A minibinder and its variants against a Peniophora DUF6593 protein

The starting design is a 65-residue helical minibinder that rests its second and third helices against a DUF6593 domain-containing protein from an unclassified Peniophora. All structures and binding effects described here are computational predictions, not measurements.

Target sequence: MNKDGVTLIFSGDNAYNTTLTSSSSPDSTPLYTIFSDPGVDPGSTPFTSVTKGHEGSELARWNWRARWRGDLLTYAGAKPVKATSWTAERGLKWRMNDESEALELIRGNDVAPLARFFSSTPATSDPAKLHLLDSTADEQELQDAVVVSFFLQERTRREKIWAAQAGKVDGGRWGTLGTFSLGAGVASG

Starting binder sequence: NPEIEEIKEDLKKVDPDVNGELAVYSLWKVEKFEASTDPAEKENLIRQIKKLVAKIKRNEEEAKQ

In silico complex, binder last:
Amino acid sequence: MNKDGVTLIFSGDNAYNTTLTSSSSPDSTPLYTIFSDPGVDPGSTPFTSVTKGHEGSELARWNWRARWRGDLLTYAGAKPVKATSWTAERGLKWRMNDESEALELIRGNDVAPLARFFSSTPATSDPAKLHLLDSTADEQELQDAVVVSFFLQERTRREKIWAAQAGKVDGGRWGTLGTFSLGAGVASG
Amino acid sequence: NPEIEEIKEDLKKVDPDVNGELAVYSLWKVEKFEASTDPAEKENLIRQIKKLVAKIKRNEEEAKQ
């Protein structure tokens, strides 16, 4: 059994438009492509989609809705459900591990994580990475769910950070918004 | 760029419950605009950002009804 697992490399450290490529085949076609359309044209519904492989088979799509409605997720061809319900049914929870400074995915009451996310590191030019531990990497359906779960979680995490910062309308001088970063403060290049 | 600075001020006022995701997406596009050195890319980005702000404003007007 190999504890190294599989590492997926982000083309850009953001939750909206990026690709995930296997670190073992960096020049190959991305394993996943994340695309977002903000729906600016009249009548358009904003969404994010995750597609797999070269042919671009759609794995997941979620419509962006107001917070009280929750996003509506279509996963693997199933009927649409609320994204939070999809996540809860699978027992998937992302938590910050302060020692490693990585987000870790825990399932149910498991002790060992299924995956870890590392933000990009500008000082060393390291890209953002999603590391899938052995058991996750061996099961394609679990790997797919982990990837979708990450993008649902990460957009929410970044949204909460922004909302906390945006509550300061004057006297804060947006002083803490400079630590607020959706991609640029975490060198996405 | 005075248009981008005005847009950044507008984005501070967005209702997070109505438009949180669009606001975050828009700020990401502003960051791309500020990082770009290609005039054609910057022009395209500011057009996209203006459309995003317009969408946000329409959504907030509809939510008041």

Helix 2 makes most of the contacts. Binder D17 forms a salt bridge and a backbone hydrogen bond with target R67, while binder E21 pairs with target R155 but lies near the acidic D71 and E159. Binder L22, Y25 and W28 cover a patch that includes target Y16, P38 and W64, and several nonpolar side chains gather around target W162. From helix 3, binder K55 hydrogen-bonds to the target backbone at G39 and S44.

Each mutant is built on and compared with the template, the best design so far. Replacements always refer to the binder.

1. How does K12F+V18Y+A23M+V24F change affinity for the target? It probably leaves it about unchanged. The binder repositions, with F12 meeting target W162, M23 reaching W174 and F24 reaching L182. However, position 18 gives up target W68, and binder V14 and P16 leave W162. Gains and losses seem to cancel, and the template stays.

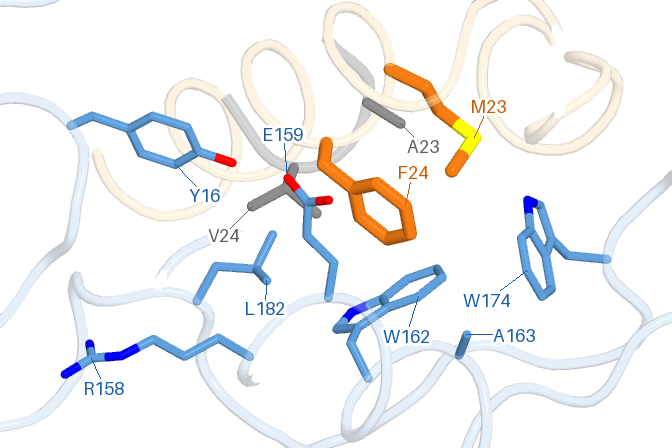
V24F and A23M near target E159, W162, W174 and L182, with old side chains gray, new ones orange and target residues blue. The close-ups each come from a single predicted structure, whose polar contacts are dashed; some don't hold up in repeat predictions, and the text doesn't count them.

2. What is the binding outcome of V24I+Y25A+L27F+K55R? A large predicted reduction. The mutant cannot be placed reliably, so its contacts are unknown. Alanine removes the ring that lay against target Y16, P38 and W64, a plausible cost, though the other replacements may contribute.

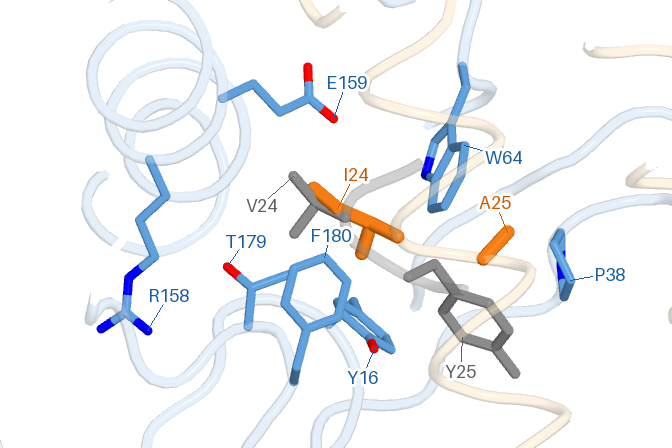
V24I and Y25A with target Y16, P38, W64 and E159.

3. Would you expect P16G+E21T+L27I+K55R to push affinity up or down? Down, and sharply, in the prediction. G16 lacks proline's contact with target W162. T21 hydrogen-bonds to target E159 but has no salt bridge to R155, and R55 keeps the bond to G39 while losing that to S44. The binder also moves, breaking its backbone bond with target R67.

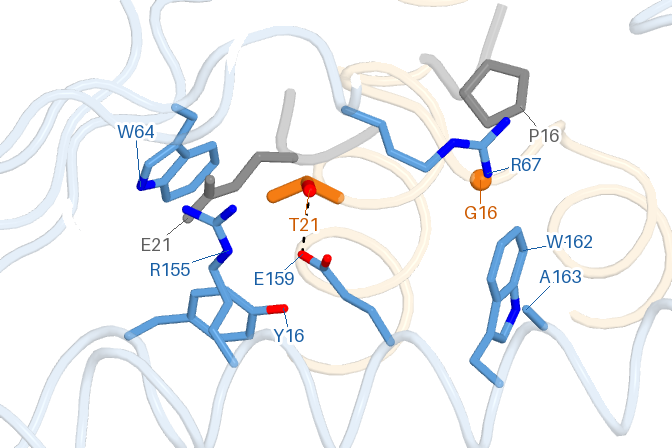
E21T and P16G with target W64, R155, E159 and W162.

4. Does L22Y+W28F+E31Q+K55E weaken or strengthen association with the target? It is predicted to weaken it greatly. The binder sits differently, none of the new residues holds a lasting contact, and D17 loses its bonds to target R67. Glutamate cannot donate the hydrogen bonds that K55 gave the target backbone, which may be part of the cause.

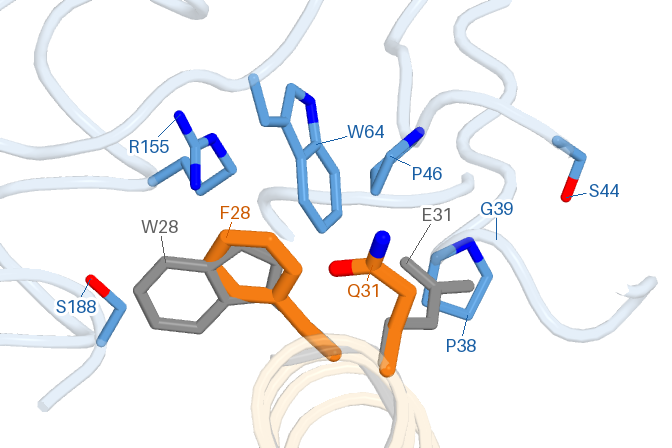
W28F and E31Q with target P38, W64 and R155, the old binder laid onto the new pose.

5. How does E21S+W28Y+A35K+L52I change affinity? It probably raises it. S21 hydrogen-bonds to both target R155 and E159, giving up a salt bridge but removing a negative charge from beside D71 and E159. Y28 keeps tryptophan's contacts with target N14 and Y16 and adds a hydrogen bond to N17. I52 covers target P38 and V40 as leucine did, and K35 makes no lasting contact. Better polar matching may explain the gain, though no replacement is tested alone. This mutant becomes the template.

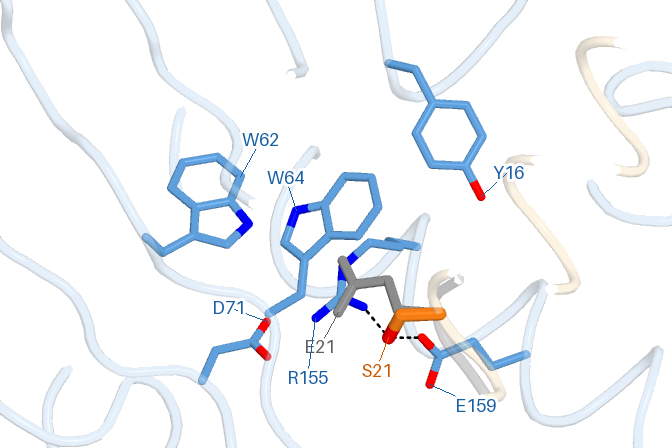
E21S among target W64, D71, R155 and E159.

6. What does D17I+L22V+Y25E+E31R do to binding? It brings a large predicted reduction. No dependable bound structure emerges. The mutant removes the charge that paired with target R67, shortens the leucine against P38, P46 and W64, and offers a carboxylate to the largely nonpolar patch beneath binder Y25. Any of these could be costly.

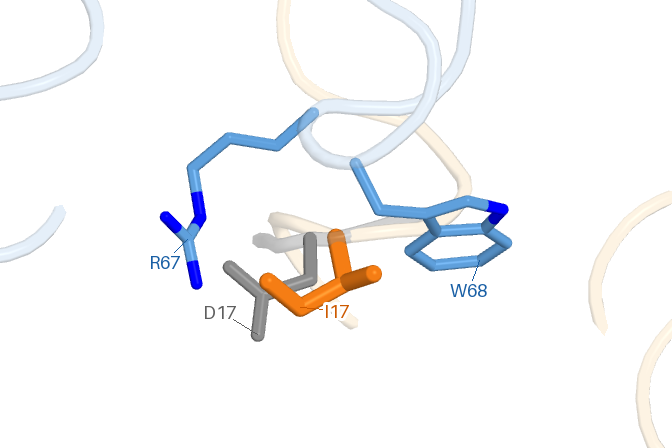
D17I beside target R67 and W68, the variant laid onto the earlier design's pose.

7. In your view, does L11Q+E31T+K51P+I52Q move affinity up or down? Down, according to the model. The binder shifts, yet P51 and Q52 still touch target V40, so the contacts explain little. Proline may disturb helix 3, and glutamine is probably too polar for target P38 and V40.

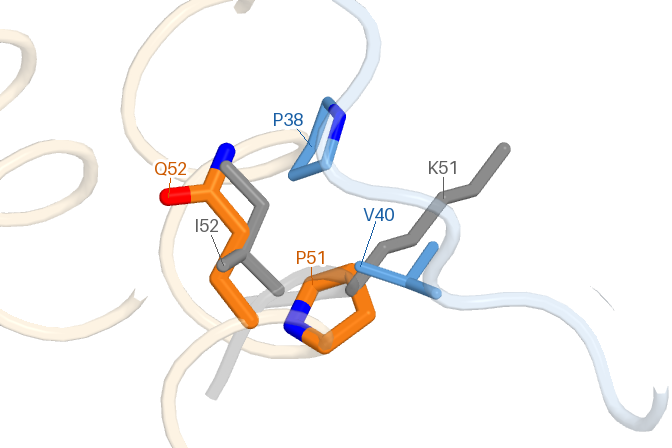
I52Q and K51P beside target P38 and V40.

8. Does K12L+D17M+Y25W+K55A weaken or strengthen the association? It is expected to weaken it greatly. W25 reaches further than tyrosine, adding target S36 and D37, but binder Y28 loses its hold on target Y16 and N17. M17 keeps the backbone bond to target R67 without the salt bridge, and A55 cannot bond to G39 or S44. The larger ring apparently does not make up for these losses.

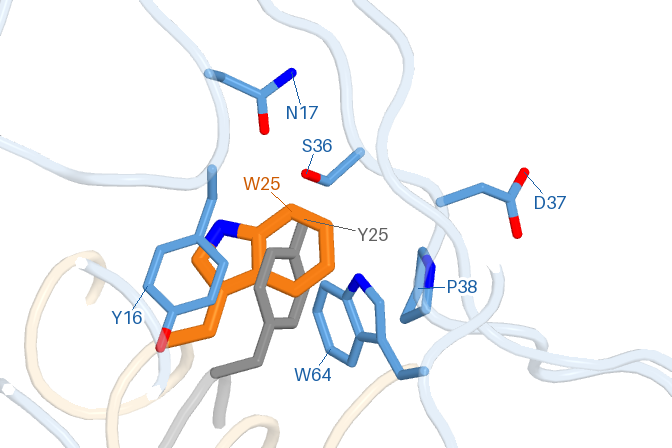
Y25W with target Y16, N17, S36, D37, P38 and W64.

9. How does V24A+L27Q+K32L+K51R affect affinity? It probably raises it. R51 keeps lysine's contact with target V40 and adds a salt bridge to D41. A24 retains target E159 but gives up W162, Q27 retains W162 but gives up F180, and L32 has no lasting target contact. The new charge pair is a plausible source of the gain, although it is not isolated. This mutant is the new template.

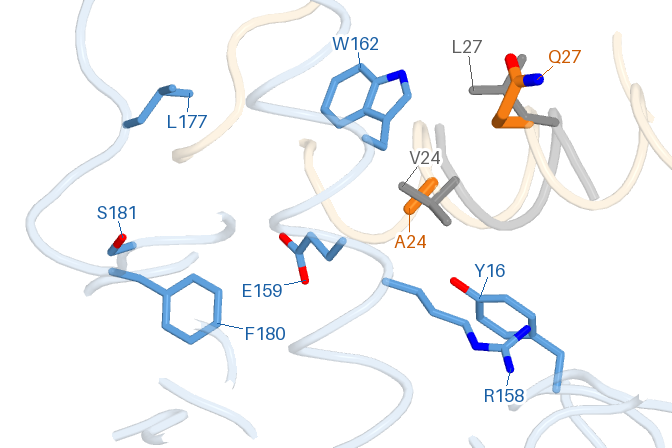
V24A and L27Q near target E159, W162 and F180.

10. What is the binding outcome of S21N+Y28F+R51K+I52F? A predicted reduction. N21 bonds to the backbone of target R65 instead of to R155 and E159. F28 lacks the hydroxyl for target N17, and K51 drops the salt bridge to D41. With F52 still against target P38 and V40, the lost polar bonds are the likelier cause.

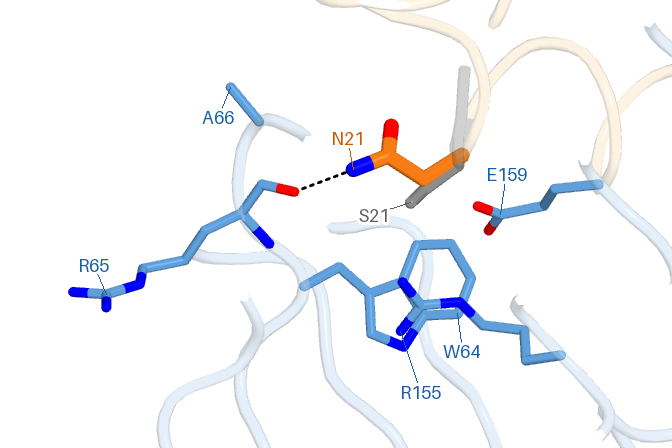
S21N with target W64, R65, R155 and E159.

11. Do you think A23I+K55R+R58Y+E60F pushes affinity up or down? Far down, as computed. I23 stays on target W162 and F60 finds W174, while R55 keeps both hydrogen bonds but no longer nestles against G39 and V40. The binder moves, parting V14, D17 and L22 from target W162, W68 and P46, respectively. These scattered losses seem to outweigh the new aromatic contact.

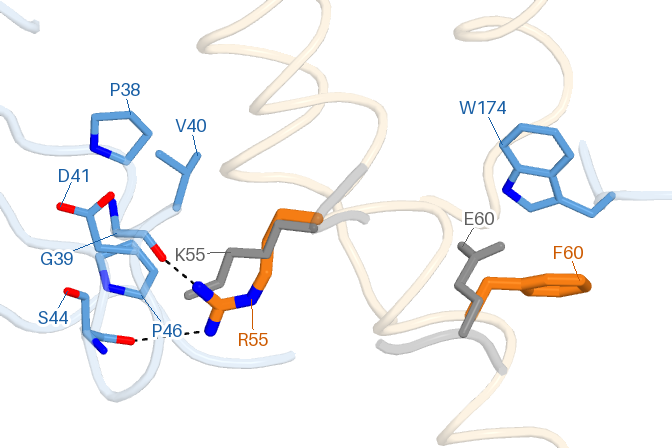
K55R and E60F with target G39, V40, S44 and W174.

12. Does L11N+D17I+R51M+K55N weaken or strengthen the association? It weakens it greatly in the model. I17 turns to target R173, abandoning W68 and the backbone bond with R67. Uncharged M51 cannot pair with target D41, and the shorter N55 bonds to G39 but not S44. The interface thus appears to loosen on both helices.

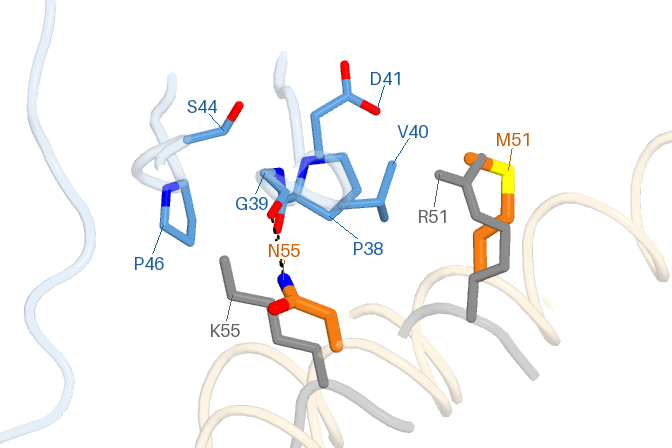
K55N and R51M with target G39, V40, D41 and S44.

13. How does S21K+L22V+A24Y+Y25W change affinity? It probably lowers it a great deal. The binding position is too uncertain to give contacts. Three side chains grow at the center of the interface, including a lysine where serine bonded to the positive target R155, so crowding and repulsion are possible causes.

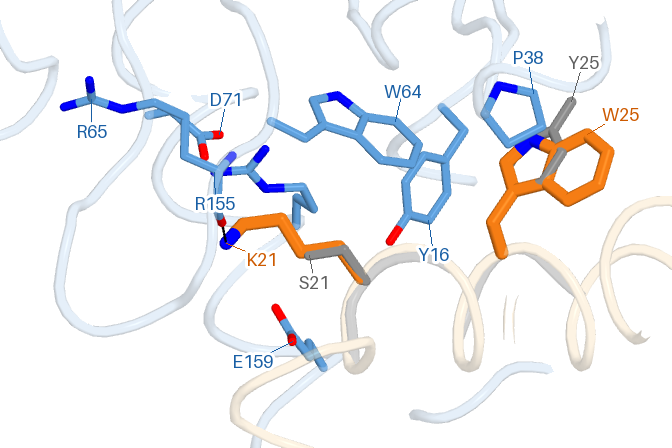
S21K and Y25W with target Y16, P38, W64, R155 and E159.

14. What becomes of binding with D17L+S21A+Y25A+R58A? A large reduction is predicted. Here too, no trustworthy complex is found. The alanines remove the hydroxyl that served target R155 and E159 and the ring that covered Y16, P38 and W64, which may leave too little to hold helix 2.

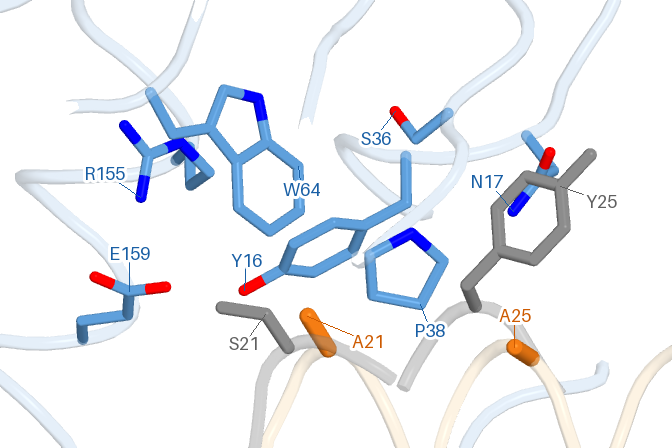
S21A and Y25A with target Y16, P38, W64, R155 and E159.

15. What is your opinion of V14S+D17K+G20R+K55F: does affinity go up or down? Down, by prediction. As the binder resettles, S14 leaves target W162 and K17 leaves R67 and W68. R20 brings a positive charge near target R67, likely repelling it, and F55 touches V40 without lysine's hydrogen bonds. The template is retained.

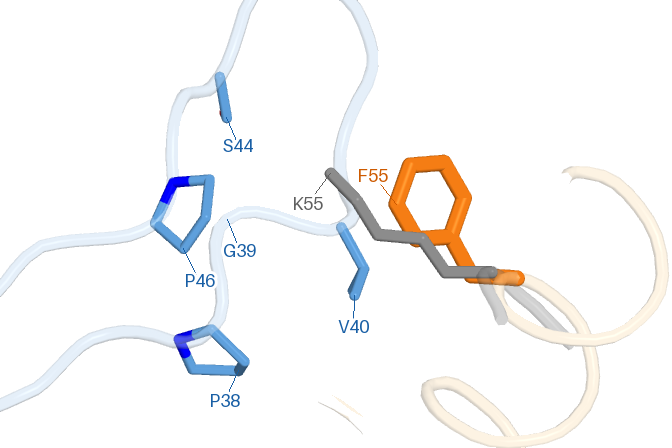
K55F beside target G39, V40 and S44.

The best design overall is mutant 9, which carries E21S+V24A+L27Q+W28Y+K32L+A35K+K51R+L52I. Its interface is modelled with confidence, and it is predicted to bind far better than the starting design.

Final binder sequence: NPEIEEIKEDLKKVDPDVNGSLAAYSQYKVELFEKSTDPAEKENLIRQIKRIVAKIKRNEEEAKQ

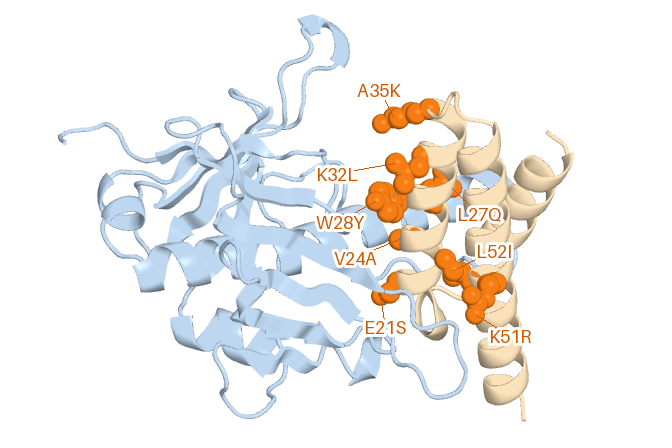
The final complex, with the target pale blue, the binder pale orange and side chains that differ from the start as orange spheres.

Because replacements always come in groups, the lessons for single positions are inferences. On helix 2, the predictions favor aspartate at 17 beside target R67 and W68, and serine at 21 between R155 and E159. They favor leucine at 22 and tyrosine at 25 over the target's P38 and W64, and tyrosine at 28 to bond with target N17. Binder V14, P16, A23 and Q27 cover target W162, and alanine suffices at 24. On helix 3, they favor arginine at 51 for target D41, an aliphatic residue at 52 for P38 and V40, and lysine at 55 for the G39 and S44 backbone.

The predictions argue against proline within helix 3, positive charge near target R67 or R155, and bulk added at the expense of polar bonds. Every mutant that replaces binder D17, L22, Y25 or K55 fares worse in the computation, so these are the residues to preserve first.